# Mutating a minibinder against a DUF493 domain-containing protein

The target was a DUF493 domain-containing protein from unclassified Candidatus Margulisiibacteriota.

Target sequence: MNNEWINLKPNNMDIFIDSKVQYPVTFELKVIIEAIKPEQENLGLLVEIFDGLRVSYSKVSTNASKTGKYVSFSVKVTIVSKEIFDRLYEEIGKIPHVKAAI

Starting binder: GEEEELREFINFFKSIKGKSPKEMKEALSSPKFQKLMEKFASRNFLRGIRTARALLRVLSDGDDDDDDQIFFLNAIADKFIAIAEDKLKQ

All structures and binding effects described here were predicted by computation, and none were measured.

## Variant 1: Q34V, N44Q, F71L, F72Q

This variant ranked far lower than the starting design. On binder helix 5, L71 no longer reached target N63 and A64, while Q72 kept target I32 but lost Y70 and K99. Binder Q44 let go of target F16 and I17, although V34 stayed on target W5. Removing two neighbouring aromatic rings plausibly weakened the packing, but no mutation was tested alone.

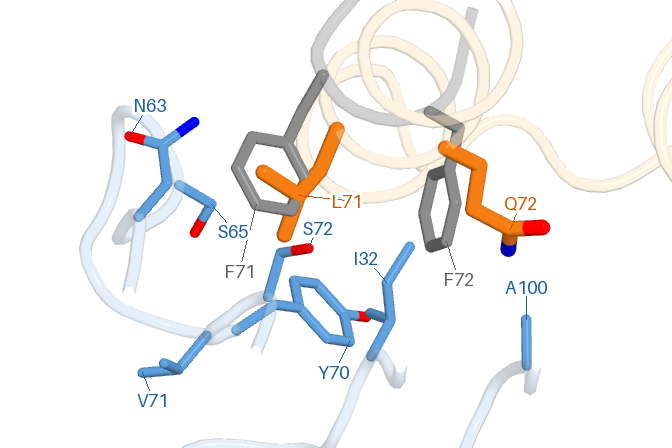
F71L and F72Q near target I32, Y70 and S72, with old side chains gray, new ones orange and target residues blue. Here and below, any dashes link polar atoms that lie close in one sampled model; the text counts only contacts that most of the models share.

## Variant 2: M37V

M37V underperformed the starting design in silico. The methionine on binder helix 3 had rested against target W5, and valine made no lasting contact. Its short, branched side chain probably left the tryptophan less well covered in this design.

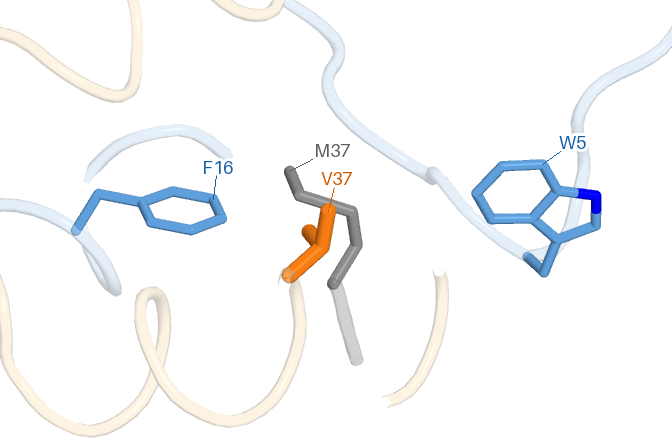
M37V with target W5 and F16.

## Variant 3: S29D, A41E, D68N, F71Y

These mutations were predicted to bind far worse than the starting design. Binder Y71 formed hydrogen bonds with target N63 and S72, but N68 lost the bond to target S65, and neither new acid engaged the target. The binder also shifted, taking its F33, Q34 and M37 off target W5. The new hydrogen bonds apparently could not make up for that rearrangement.

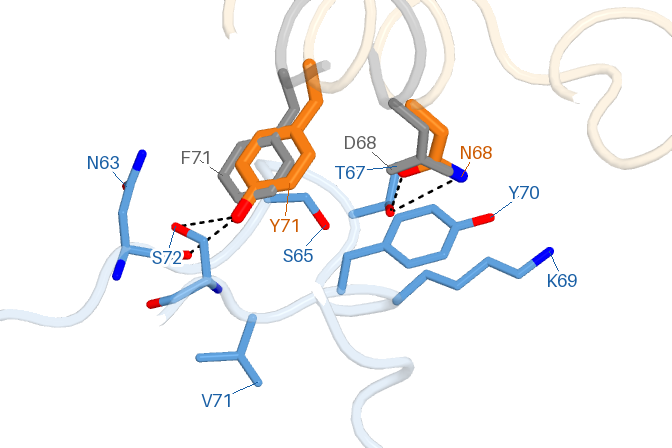
F71Y and D68N near target N63, S65, T67, Y70 and S72.

## Variant 4: F71E

F71E alone ranked far below the starting design. The phenylalanine had lain against target I32, N63, A64, S65, Y70 and S72, and with glutamate the binder could not be placed reliably. This patch seemed to need a broad, nonpolar ring, whereas a carboxylate is costly to remove from water.

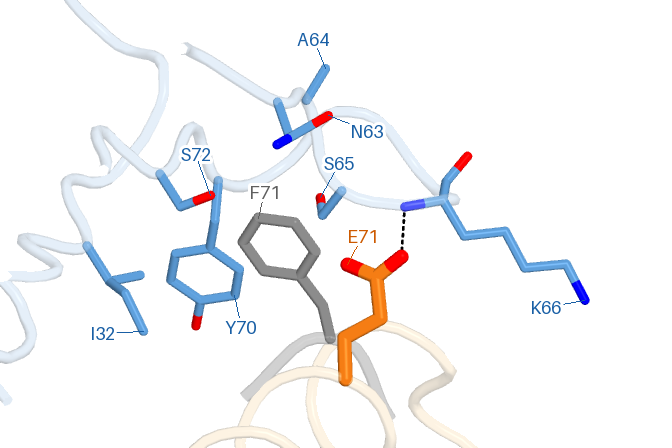
F71E with target I32, N63, S65, Y70 and S72.

## Variant 5: L46M, L59I, D67E, K79R

Although chemically conservative, this set was predicted to bind worse than the starting design. Binder M46 kept target F85 but lost V21, and I59 lost a faint contact with target N3. Binder E67 still met target K66, and R79 added contact with target F27. These small shifts did not clearly explain the decline.

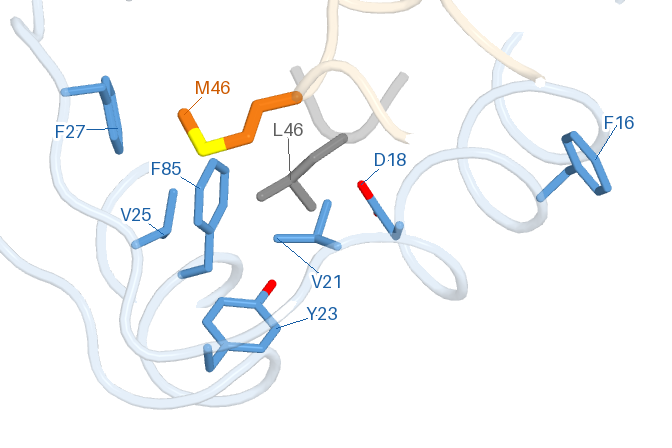
L46M near target V21, V25, F27 and F85.

## Variant 6: A41L

A41L outperformed the starting design in silico and became the running best. Alanine on binder helix 3 had made no stable contact, whereas leucine reached target W5. The longer hydrocarbon side chain probably buried more of the tryptophan ring. The gain came even though binder R57 lost its hydrogen bond to the backbone of target K99.

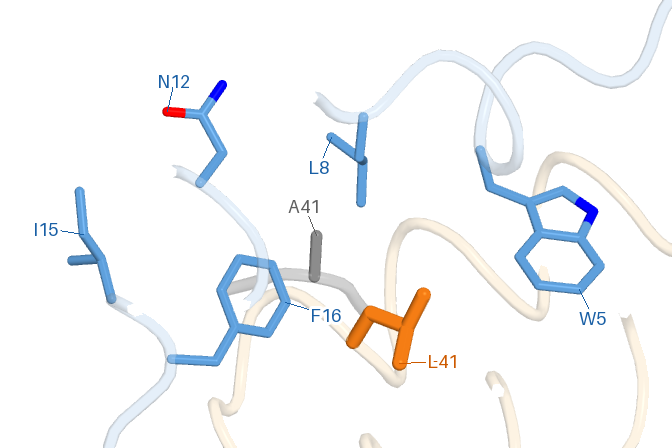
A41L with target W5, L8 and F16.

## Variant 7: I76A

I76A ranked about level with the running best and was not kept. Both side chains on binder helix 5 only grazed target I102, so trimming this one probably removed little useful packing.

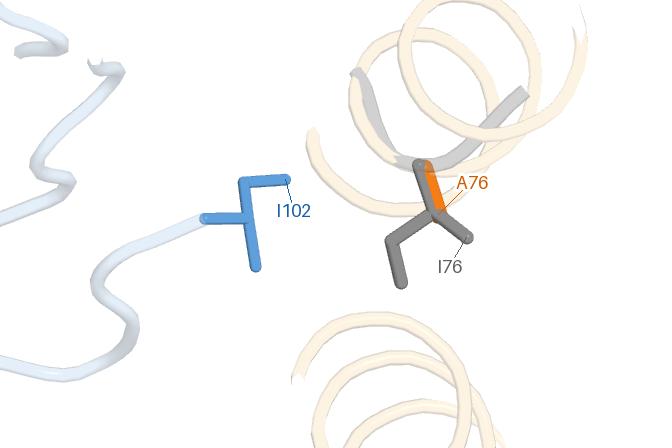
I76A beside target I102.

## Variant 8: D64N, D67H, A75P, I76Y

This variant underperformed the running best by a wide margin in silico. Binder N64 traded a salt bridge with target K69 for a hydrogen bond, and H67 removed a negative charge beside target K66. Binder P75 still touched target K30, and Y76 settled against target I102. Proline lacks the backbone NH that a helix needs, so strain in helix 5 was one possible cause, and weaker attraction to the target's lysines was another.

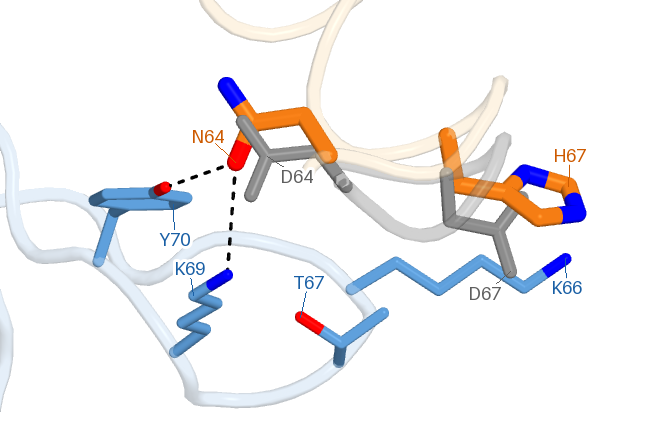
D64N and D67H near target K66, T67, K69 and Y70.

## Variant 9: Q34H, F45N, R50M, D68I

The combination ranked far lower than the running best. Binder I68 could not reproduce the aspartate's hydrogen bonds to target S65 and T67. The binder shifted, and its D64 lost target K69 and Y70. Binder H34 gained a hydrogen bond to target W5, M50 kept target F85 and Y89, and N45 lost only a glancing contact. Placing a nonpolar residue against a polar target loop may have contributed to the drop.

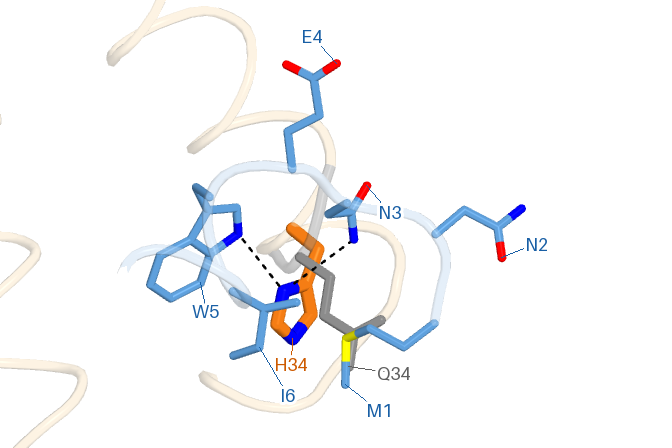
Q34H near target N3, W5 and I6.

## Variant 10: R47Q, A54T, D61E, A75N

This variant was predicted to bind better than the running best and replaced it, carrying these mutations forward with A41L. In a binder loop, Q47 retained the packing on target F27 and F85 and added a hydrogen bond to Y89. T54, on binder helix 4, made firmer contact with target I102. The longer acid E61 formed a salt bridge with target K99 that aspartate had not made. Binder N75 moved from target K30 to I32 and hydrogen-bonded to target S72. Each mutation added something plausible, so none could take the credit alone.

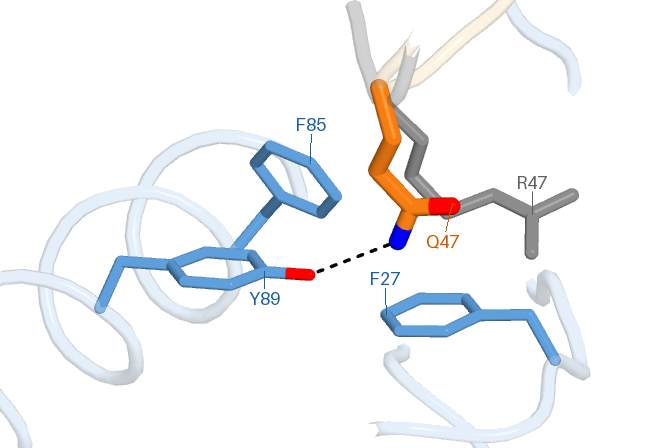
R47Q with target F27, F85 and Y89.

## Variant 11: S29N, E38Q, R57K, D78L

These mutations left the ranking essentially unchanged, and the running best stood. Binder N29 gained packing on target M1, Q38 loosened from target W5, and L78 remained at the fringe of target K30. Binder K57 lost the hydrogen bond to the backbone of target K99, but also no longer held a positive charge so close to that lysine. Gains and losses may have cancelled.

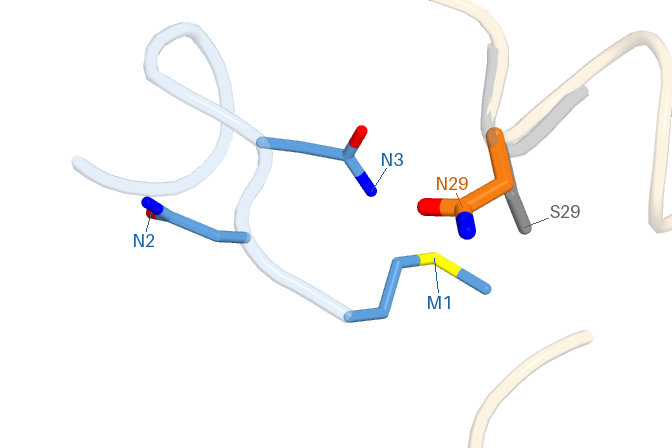
S29N near target M1, N2 and N3.

## Variant 12: M37L, L56Y, F72I, N75L

Predicted binding was about the same as for the running best, which was retained. Binder L37 and Y56 both lost target W5, I72 kept target Y70 and K99, and L75 packed against target I32 and S72 without a hydrogen bond. Binder D63 and D64 gained salt bridges with target K99 and K69, respectively. Those bridges, or the L41 now present, may explain why losing the position 37 contact was tolerated here, unlike in M37V.

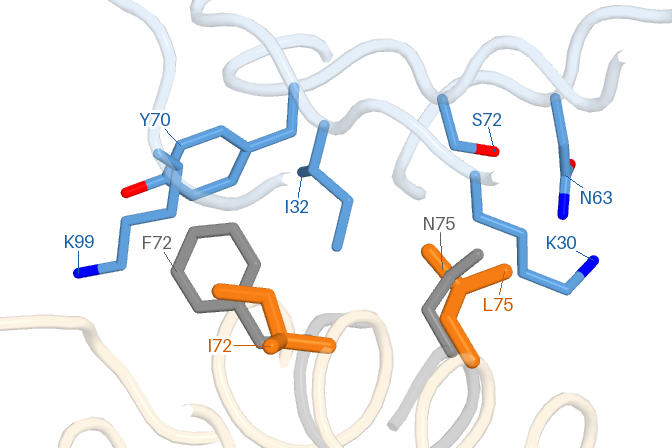
N75L and F72I near target I32, Y70, S72 and K99.

## Variant 13: L41W, A52R, D65S, F72Y

This set was predicted to bind far worse than the running best. Binder W41 lost the leucine's contacts with target W5 and L8, and R52 left W5 for a hydrogen bond to the backbone of target N7. Binder S65 loosened from target T67, while Y72 kept the same partners as phenylalanine. The bulky replacements at 41 and 52 probably did not fit around the target tryptophan, though neither was isolated.

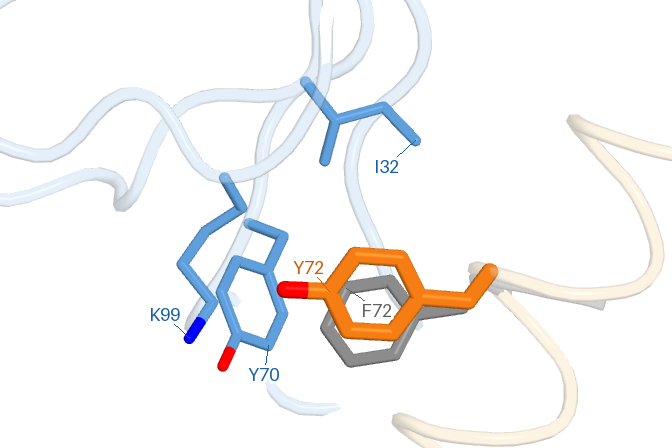
F72Y with target I32, Y70 and K99.

## Variant 14: L46D

L46D performed on a par with the running best in silico and was not adopted. The leucine in this binder loop had touched target V25 and F85, whereas aspartate touched target V21. Tolerance of such a different side chain suggested that the leucine's packing contributed little.

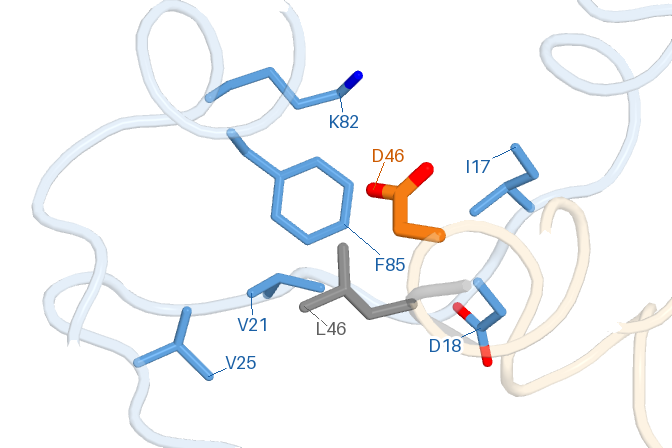
L46D near target V21, V25, K82 and F85.

## Variant 15: N44L, R50I, F71T, N75D

The variant ranked far below the running best. Binder T71 retained only target S65 from the phenylalanine's broad footprint, and L44 lost target M13 and I17. Binder I50 added target F85, and D75 kept the hydrogen bond to target S72. Losing the ring was the likeliest cause, since every variant that replaced F71 fared much worse, although only F71E isolated that position.

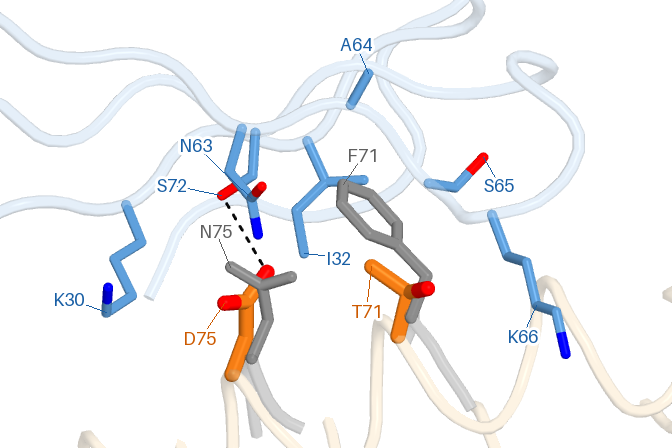
F71T and N75D near target K30, I32, S65 and S72.

## Variant 16: N75T

N75T made no appreciable difference to predicted binding and was not kept. Threonine on binder helix 5 gave up the hydrogen bond to target S72 but touched target K30 as well as I32. That bond therefore appeared replaceable by modest packing.

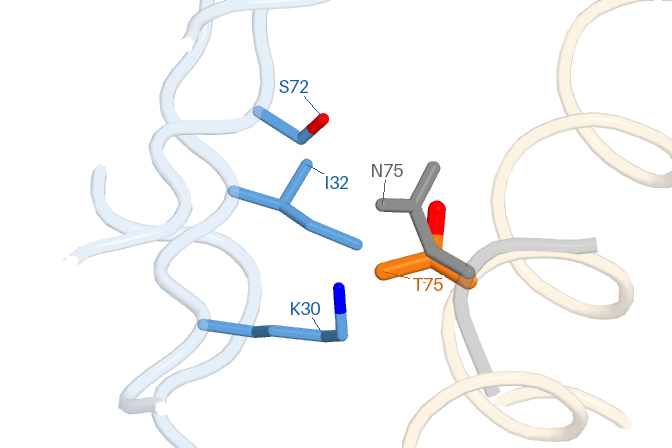
N75T with target K30, I32 and S72.

## Variant 17: I76F

I76F ranked alongside the running best without displacing it. The ring packed against target I102, which isoleucine had only brushed, but binder R50 lost its own contact with I102. Together with I76A, this suggested that side-chain size mattered little here.

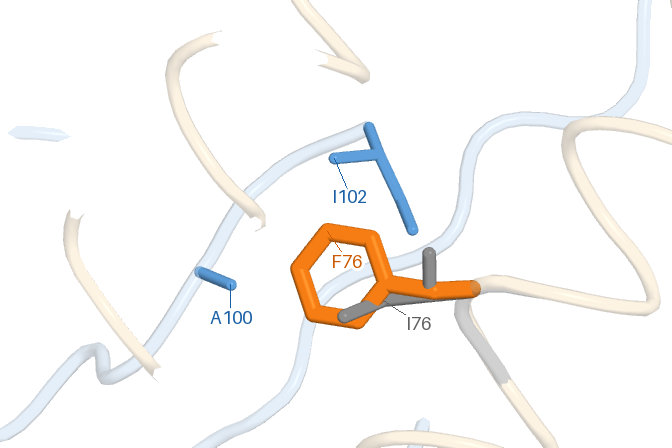
I76F beside target A100 and I102.

## The final design

The overall best was variant 10, carrying A41L, R47Q, A54T, D61E and A75N. It ranked far higher than the starting design, and its interface was predicted with confidence.

Final binder: GEEEELREFINFFKSIKGKSPKEMKEALSSPKFQKLMEKFLSRNFLQGIRTARTLLRVLSEGDDDDDDQIFFLNNIADKFIAIAEDKLKQ

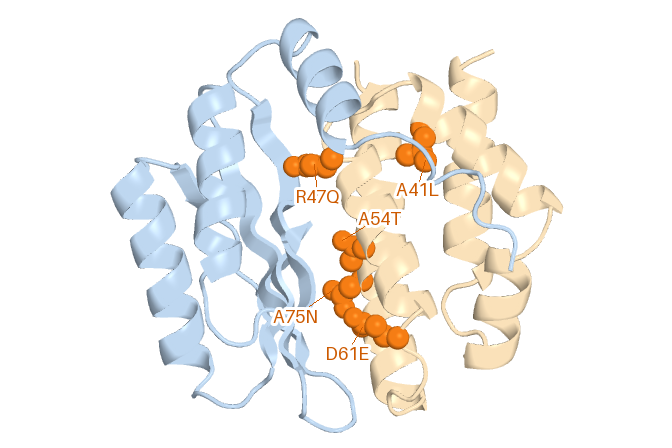
The final complex, with the target pale blue, the binder pale orange and side chains that differ from the start as orange spheres.

## What this target wants from a binder

The predictions favored a nonpolar cradle around target W5, built from binder helices 3 and 4. Leucine at binder position 41 was the only mutation shown to help on its own. Methionine was preferred to valine at 37, and keeping a small residue at 52 looked prudent.

Against the target surface around N63, S65, Y70 and S72, the predictions favored phenylalanine at binder position 71, with a hydrophobic neighbour at 72. Binder acids at 61, 64 and 68 suited target K99 and the polar loop from S65 to K69, while glutamine at 47 combined packing on target F27 and F85 with a hydrogen bond to Y89. Support for these polar choices came only from combined mutations. Binder positions 46 and 76 were permissive, and 75 accepted asparagine or threonine.

The clearest thing to avoid was replacing binder F71, especially with a charge. Less certainly, the predictions argued against crowding target W5 with bulky residues, putting proline in helix 5, or placing a hydrophobic residue at binder position 68.